Mutating a minibinder against FliW

The target is the flagellar assembly factor FliW from Oscillospiraceae.

Target sequence: MKVNTRTFGEIEISENDIITFEQPILGFEENKRYVFMIDESLNGEFIWLQCLDDTDLCFVLANPKTLNQEYAPTFEEDIAKVIGKGTYEMWLVMVVADNFGESTVNLKSPIVVNLDERRAAQFIAEEDYTIRYKLFENVKED

Starting binder sequence: SKREKLQKKVKKLKKKIKEKFGLDKVYSIYLKVAEEALEKAGYSRKKFKDALKEVVDKYKDDEELKKLLGLN

This is the structural model for those sequences.
């Protein structure tokens, strides 16, 4: 199907590419259907999450491999009961600041995607992870 | 010069994200508000909606923020 997006213009997507959120992103509860937009030059470190319910909405997600610390959150909820059993992939919602070096990622409420079922949810970690981790902490923007 | 290569990669990623993200600045502000609300809610999903209302209400007299959020 063809979809007009604010960020990417017209895109063509398969219904099999649609990711359905069982627990929507906090603050965006009416937005449940998304697709990933992949830029190969980013080497899987960052990905775009394009909303299909509001085609003007697009998130930047960061892979936990971009962190300079161990990240192993646990959740009160059973992941499999929320998004089904499968192969899981974890992503962190990014807030891109005007001063890019001050951009942060949310370690407290990661997104978990079931790649086999194409179901996702935002969870809240039991650990005392920061909601505003400065991803580029030791890199100065000039 | 492994540090230099890492710095170049980070700058490239920053530039590409900034070029794309600039089109969605309004949603960046909503995301910051949602994150403040989650913090205020003590990271409780049950308390989040009430916390969000309080956070949004704090900014209702901010004319610049109201314009960005469409609350005119």
């Amino acid at each position: 199907m063809k979809v007009n997006t604010r960020t990417f213009g017209e895109i063509e997507i398969s219904e099999n590419d649609i990711i359905t959120f069982e627990q929507p992103i906090l603050g965006f509860e009416e937005n449940k259907r998304y697709v990933f937009m992949i830029d190969e030059s980013l080497n899987g470190e960052f990905i775009w999450l394009q909303c299909l319910d509001d085609t003007d909405l697009c998130f930047v997600l960061a892979n936990p491999k971009t962190l300079n610390q161990e990240y192993a959150p646990t959740f009160e909820e059973d992941i499999a009961k929320v998004i089904g059993k499968g192969t899981y992939e974890m992503w962190l919602v990014m807030v891109v600041a005007d001063n890019f070096g001050e951009s942060t990622v949310n370690l407290k409420s990661p997104i978990v995607v079931n790649l086999d079922e194409r179901r996702a949810a935002q969870f809240i970690a039991e650990e005392d992870y920061t909601i505003r981790y400065k991803l580029f902490e030791n890199v100065k923007e000039d | 010069s492994k540090r230099e290569k890492l710095q170049k990669k980070v700058k490239k990623l920053k530039k590409k994200i900034k070029e794309k993200f600039g089109l969605d600045k309004v949603y960046s502000i909503y995301l910051k508000v949602a994150e403040e609300a989650l913090e205020k809610a003590g990271y409780s999903r049950k308390k989040f909606k009430d916390a969000l209302k309080e956070v949004v209400d704090k900014y209702k007299d901010d004319e610049e923020l109201k314009k960005l959020l469409g609350l005119n």

Every structure and every change in binding described here is a computer prediction, not a measurement.

Round 1. The predicted binding outlook for K5->E/L23->E/F48->Y is negative, and the starting design stays. Binder K5 and L23 have no stable contact with the target, while F48, on helix 3, rests against target L26 and G27. The variant cannot be placed on the target with confidence, so we cannot inspect its contacts or blame any one mutation.

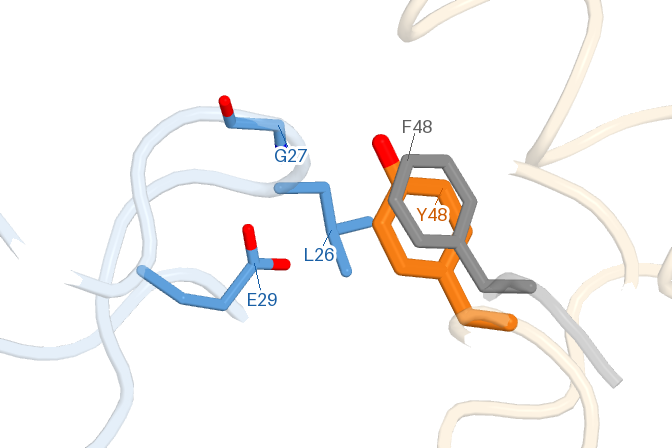
Binder mutation F48->Y beside target L26, G27 and E29, with the old side chain gray, the new one orange and target residues blue. The close-ups each come from a single predicted structure, whose polar contacts are dashed; the text follows the consensus of the predictions, so the two can differ.

Round 2. Swapped into the starting design, K12->S is predicted to leave binding about the same and is not kept. On helix 1, the lysine only grazes target S41, and the shorter serine makes no lasting contact. Binder L13 picks up target F136 and binder I17 picks up target M94, without evident benefit. The lysine seems too peripheral to matter much.

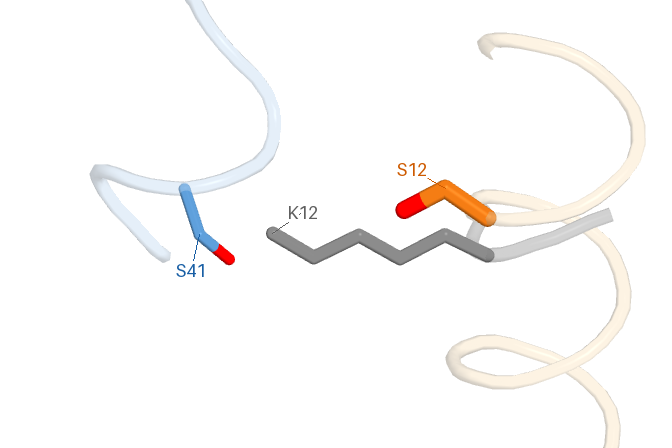
Binder mutation K12->S near target S41.

Round 3. If R3->Y/K46->E/F48->Y were made, predicted binding would be compromised, so the set is dropped. Of the three original residues, only F48 holds a steady contact, with target L26 and G27, and the variant has no reliable pose. Both losing sets contain F48->Y, but a shared mutation is not an isolated one, and the cause remains open.

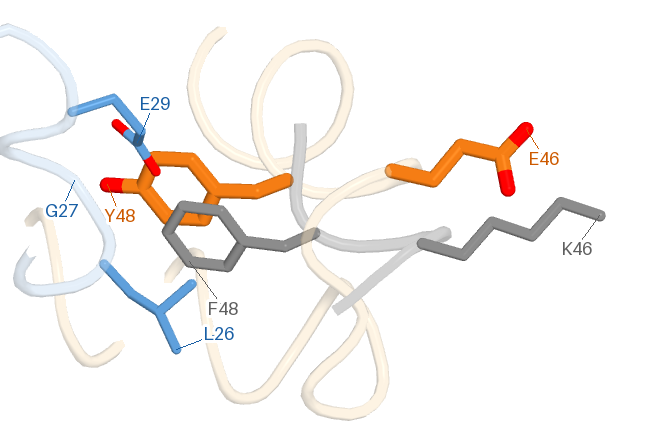
Binder mutations F48->Y and K46->E, with target L26, G27 and E29.

Round 4. In the presence of V10->I/E35->V/E39->Y, modelled binding appears diminished, and the starting design stands. Binder V10 lies against target F136. On helix 2, E35 leans on target I131 and E39 forms a salt bridge with target R132. Tyrosine cannot supply that negative charge, which is one plausible cost, although the variant's placement is too uncertain to confirm it.

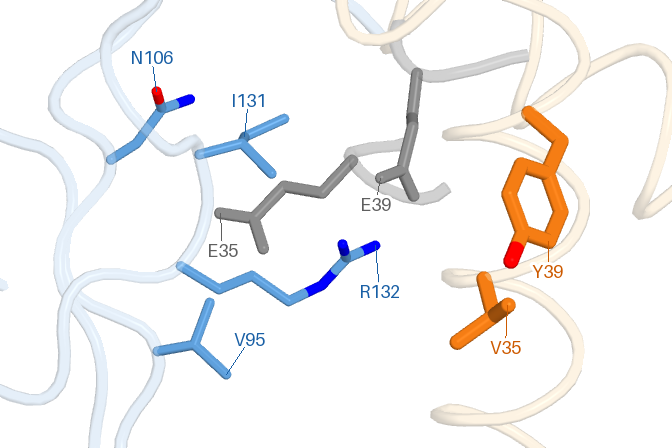
Binder mutations E35->V and E39->Y, laid onto the earlier design's pose, with target V95, N106, I131 and R132.

Round 5. For Y27->R/L31->I/R45->E, the computed binding outlook is unfavorable, and none is retained. Binder Y27 touches target L57, and L31 fills a hydrophobic patch made of target F28, F59, V93 and V95. Binder R45 contacts target L26 and hydrogen-bonds to the backbone of target Q122. Adding a charge, moving a branch point and reversing a charge could each disturb these fits, and no dependable pose emerges to distinguish them.

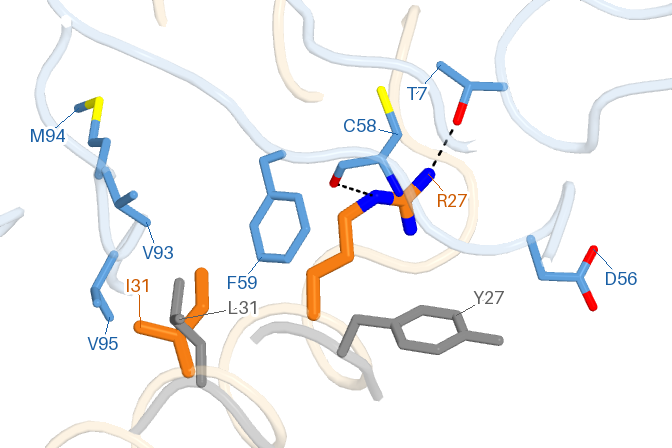
Binder mutations Y27->R and L31->I among target T7, D56, C58, F59, V93, M94 and V95.

Round 6. Introduced into the starting design, K18->R/K20->E/D24->R is expected to impair binding and is discarded. Binder K18 and D24 have no regular partners, whereas K20 lies along target T7 and W48. Lysine's long carbon chain can cover an aromatic ring, and glutamate offers less of that surface. This explanation is tentative, since the variant does not dock convincingly.

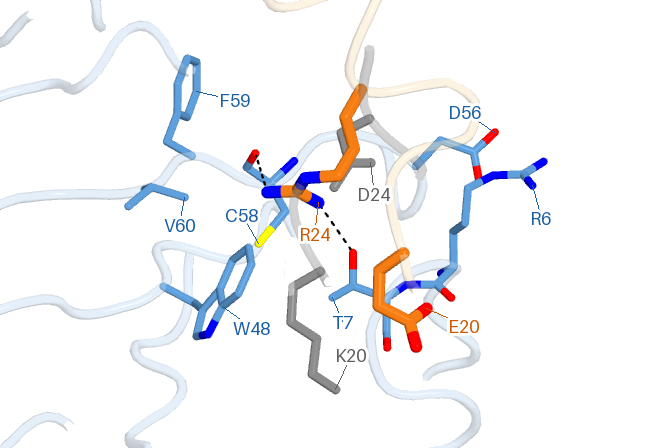
Binder mutations D24->R and K20->E, with target R6, T7, W48, D56, C58, F59 and V60.

Round 7. If F21->Y were made, binding would be predicted to stay much as it is, so F21 remains. This helix 1 phenylalanine just brushes target W48, while tyrosine settles against both W48 and V60. Target R6 also gains a salt bridge with binder D24 and a contact with binder Y27. Note that added contacts need not improve a design.

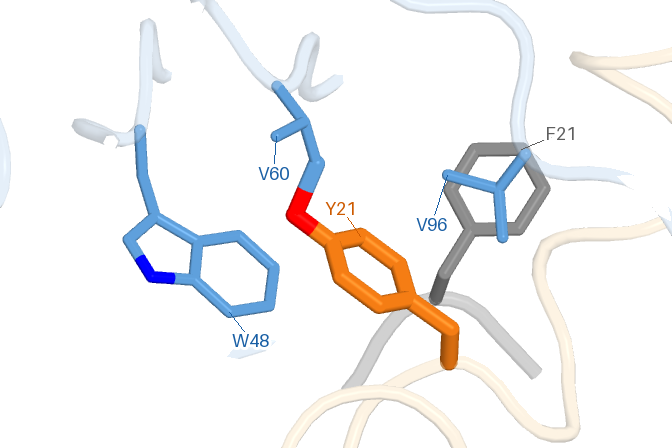
Binder mutation F21->Y beside target W48, V60 and V96.

Round 8. With K16->M present, computed binding appears essentially unaffected, and the mutation is left out. Binder K16 touches target D39 and forms a salt bridge with it. Methionine gives up the charge pair but spreads over target D39, L42 and W48, while binder D24 pairs with target R6. The gains and the loss may roughly cancel.

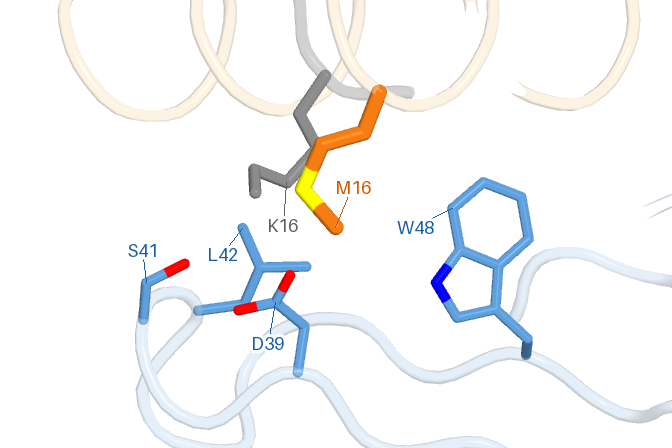
Binder mutation K16->M, with target D39, S41, L42 and W48.

Round 9. The predicted binding outlook for R3->Y/L23->E/K60->M is strongly positive, and this becomes the best design so far. None of the old residues has a stable target contact. Now binder Y3 hydrogen-bonds to target E30, M60 still has no partner, and E23 sits near target D56, a like charge that would normally be unfavorable. The whole binder also shifts. Its Y30 gains packing and a backbone hydrogen bond with target G27, while its V10, L13 and K14 lose contacts with target F136, F46 and F100, respectively. The new seating may matter more than any single side chain. Notice that R3->Y and L23->E each appeared earlier in a losing set.

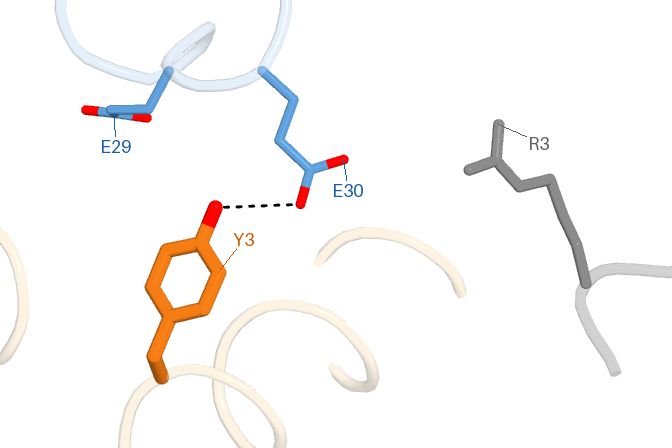
Binder mutation R3->Y near target E29 and E30, with the old binder laid onto the new pose.

Round 10. Swapped into the best design so far, Y30->Q/A34->K/E36->A sharply impairs predicted binding and is rejected. Binder Y30 covers target G27 and F28 and bonds to the G27 backbone. A34 lightly meets target L26 and G27, and E36 skims target R132. No trustworthy pose remains. Glutamine lacks the ring that covers this loop, and lysine may be too large for the alanine's space.

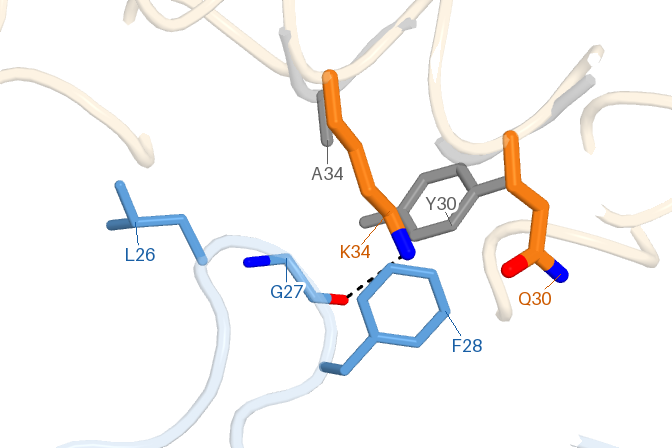
Binder mutations Y30->Q and A34->K beside target L26, G27 and F28.

Round 11. If K25->R/L31->F/Y43->D were made, predicted binding would be severely compromised, so we keep the round 9 design. Binder K25 forms a salt bridge with target D98, L31 occupies the hydrophobic patch, and the loop residue Y43 lies against target K108. Arginine preserves the charge, but phenylalanine may crowd the patch and aspartate removes a broad packing surface. Without a credible pose, these remain possibilities.

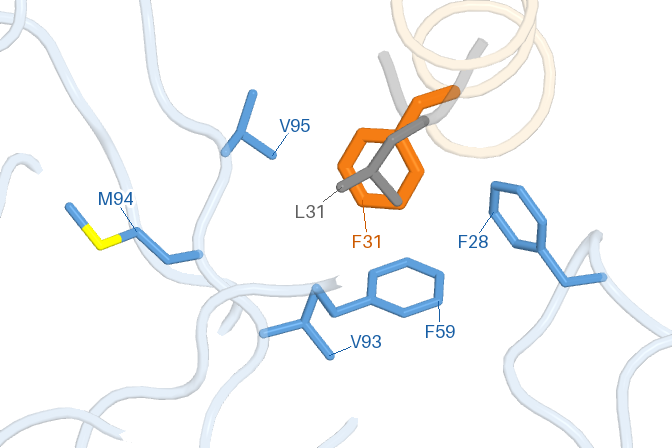
Binder mutation L31->F among target F28, F59, V93, M94 and V95.

Round 12. In the presence of F48->Y, modelled binding appears enhanced, and the mutation joins the best design so far. The ring still rests on target L26 and G27, and the tyrosine adds a hydrogen bond to the G27 backbone. Binder Q7 also comes against target E30. Glycine leaves its backbone accessible, which probably suits a ring tipped with a hydroxyl. Here the mutation is isolated, whereas rounds 1 and 3 tested it with others and before the binder shifted.

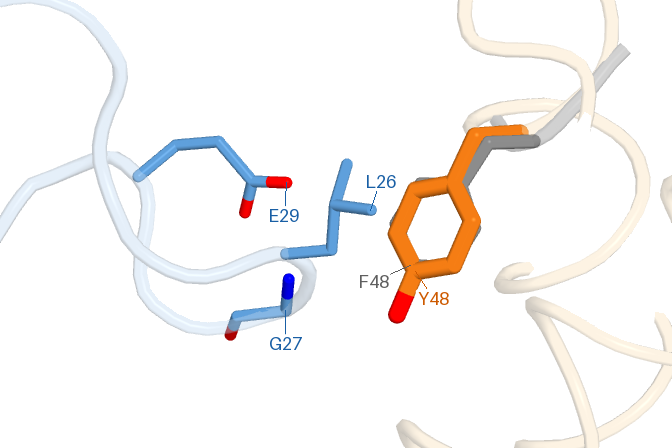
Binder mutation F48->Y next to target L26, G27 and E29.

Round 13. The expected binding outlook for Y27->N/Y30->Q/E35->V is strongly negative, and the round 12 design stays. Binder Y27 now contacts target F28, D56 and L57 and hydrogen-bonds to target D54. Binder Y30 holds the G27 loop of the target, and E35 touches target I131. Replacing both rings with smaller amides plausibly strips away much of the packing on helix 2, though the variant's position is unresolved.

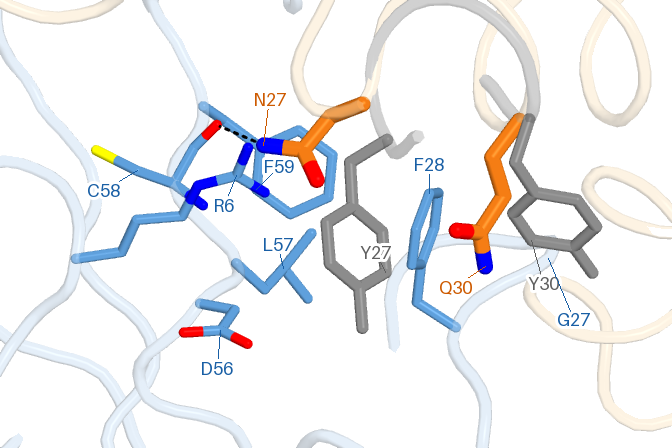
Binder mutations Y27->N and Y30->Q, with target R6, G27, F28, D56, L57, C58 and F59.

Round 14. Placed in the best design so far, Y27->Q/A34->M/E35->I greatly weakens computed binding and is not adopted. The Y27 ring is removed again, as is the glutamate beside target I131. Methionine adds bulk where binder A34 sits at the edge of target L26, G27 and F28. Lost packing or crowding could be responsible, but there is no firm pose in which to check.

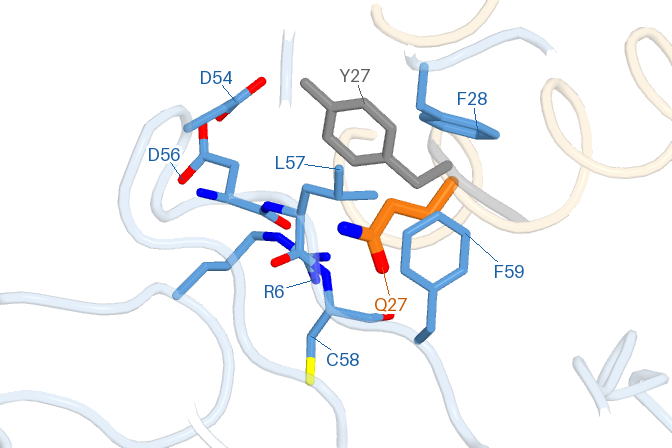
Binder mutation Y27->Q, laid onto the earlier design's pose, with target R6, F28, D54, D56, L57, C58 and F59.

Round 15. If E23->D/Y27->E/L38->E were made, binding would be predicted to fall steeply, so the set is dropped. Binder D23 touches target R6, as E23 does, and avoids the close approach to target D56. Binder E27 keeps target L57 and gains a salt bridge with R6 and a backbone hydrogen bond with C58, but loses F28, D54 and D56. Binder L38 spans target L26 and I131, whereas E38 loses I131 and hydrogen-bonds to target N106 and S109. Among other changes, binder Y3 releases target E30. The new polar bonds apparently fail to repay the lost packing and the cost of taking charged groups out of water.

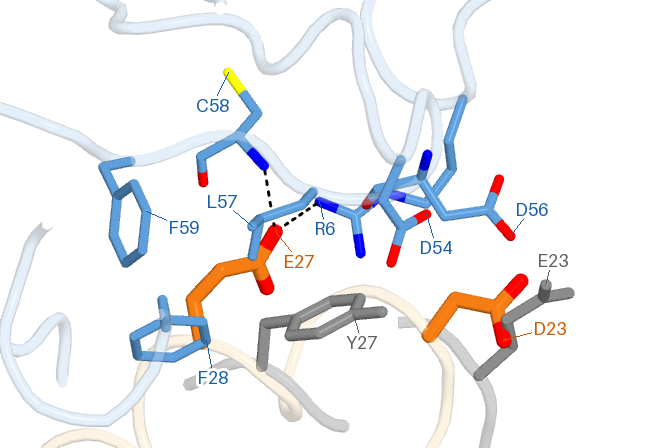
Binder mutations Y27->E and E23->D, with target R6, F28, D54, D56, L57, C58 and F59.

Round 16. With K15->E/K46->E/K49->E present, predicted binding appears enhanced, and all three enter the best design so far. Position 15 is on helix 1, and 46 and 49 are on helix 3. None touches the target steadily before or after, so contacts do not explain the gain. Reducing repulsion within this lysine-rich binder might steady its helices, but that is conjecture.

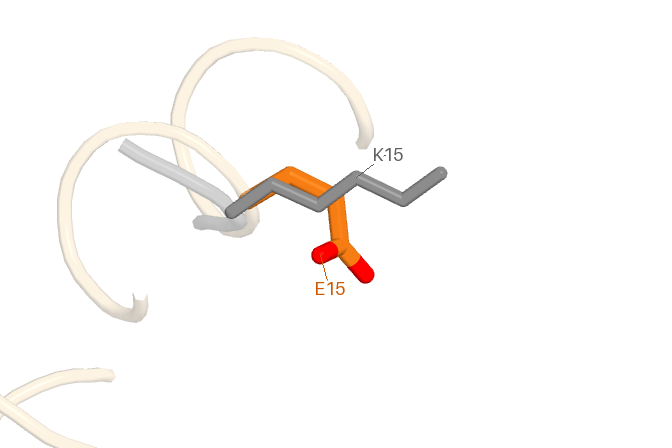
Binder mutation K15->E, with no target residue close enough to be drawn.

Round 17. The computed binding outlook for Y27->H is neutral, and tyrosine stays. Histidine keeps the contacts with target D56 and L57 but loses target F28 and the hydrogen bond to D54. Meanwhile, binder E23 packs against target R6 and forms a salt bridge with it. We can infer that a smaller ring suffices here and that the D54 bond is dispensable, perhaps because the new charge pair compensates.

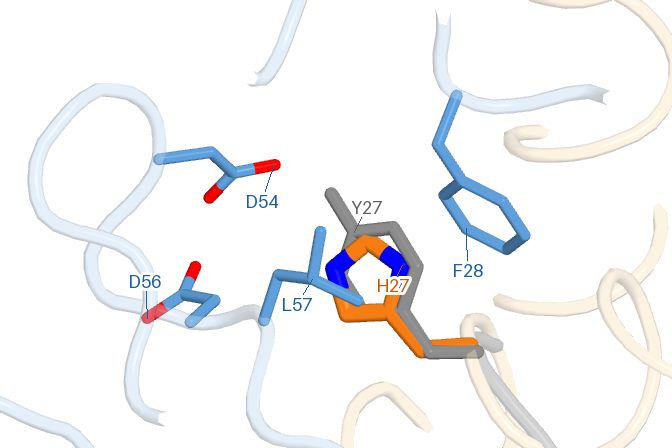
Binder mutation Y27->H beside target F28, D54, D56 and L57.

Round 18. Swapped into the best design so far, K25->M/L31->Q/R45->K is predicted to impair binding heavily and is rejected. Methionine loses the salt bridge from binder K25 to target D98. Binder Q31 keeps target F59 and V95 and bonds to the M94 backbone, but gives up F28 and V93. Binder K45 preserves the arginine's salt bridge with target E77 and its backbone bond with Q122, and adds a contact with I124. Target I131 loses binder E35 and L38 while gaining Y43. The poorly filled patch and the missing D98 pair are the likelier causes.

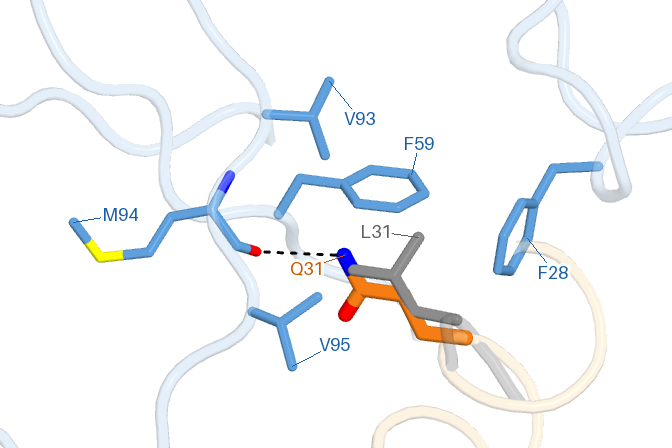
Binder mutation L31->Q among target F28, F59, V93, M94 and V95.

Round 19. If E23->A/L31->E/E35->Y were made, expected binding would be badly compromised, so the best design so far is unchanged. Alanine removes the like charge near target D56, but glutamate replaces the leucine in the hydrophobic patch, and a bulky tyrosine replaces the glutamate beside target I131. The variant finds no convincing placement. Burying a charge at position 31 is a reasonable suspect, though it is not tested alone.

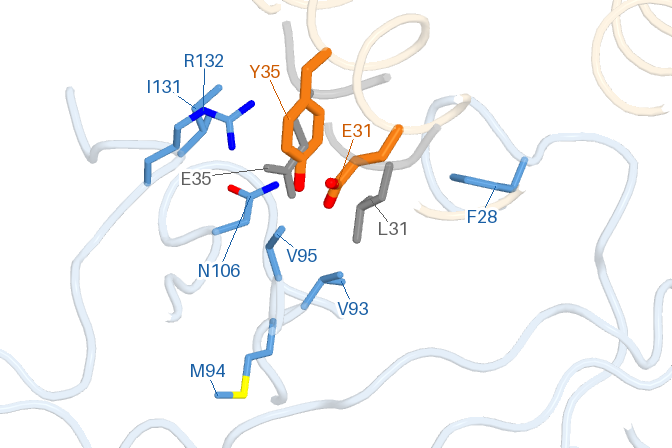
Binder mutations L31->E and E35->Y, with target F28, V93, M94, V95, N106, I131 and R132.

The best design overall comes from round 16 and carries R3->Y/K15->E/L23->E/K46->E/F48->Y/K49->E/K60->M. Its interface is modelled with confidence, and its predicted binding is far better than that of the starting design.

Final binder sequence: SKYEKLQKKVKKLKEKIKEKFGEDKVYSIYLKVAEEALEKAGYSREKYEDALKEVVDKYMDDEELKKLLGLN

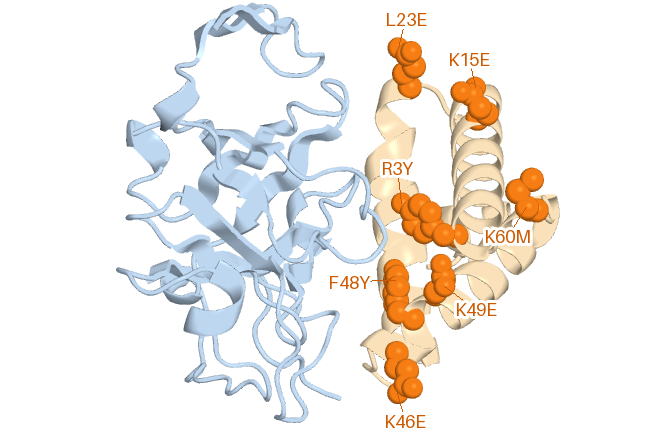
The whole final complex, with the target pale blue, the binder pale orange and side chains that differ from the start shown as orange spheres.

The predictions favor a binder whose helix 2 carries a nonpolar core. Leucine at binder position 31 fills the patch of target F28, F59, V93 and V95, and leucine at 38 spans target L26 and I131. Every set that replaces either one fares worse, although neither is mutated alone. Around this core, the predictions favor rings. Tyrosines at binder positions 30 and 48 cover target G27 and hydrogen-bond to its backbone, with the clearest evidence at 48. Tyrosine or histidine serves at 27, against target D56 and L57.

At the rim, the favored design pairs binder K25 with target D98, binder E39 with target R132, and binder R45 with target E77 and the Q122 backbone. Binder E35 and Y43 lie against target I131 and K108, and binder Y3 hydrogen-bonds to target E30. Glutamates at binder positions 15, 46 and 49 are favored as a group despite making no steady contact.

The predictions argue against polar or charged residues at binder positions 31 and 38, against removing the rings at 27 and 30 and, more tentatively, against extra bulk at 31 and 34 or hydrophobic replacements at 35. All of these cautions come from combined mutations. Where the contacts can be compared, the predictions favor polar bonds that are added to intact packing over those that replace it.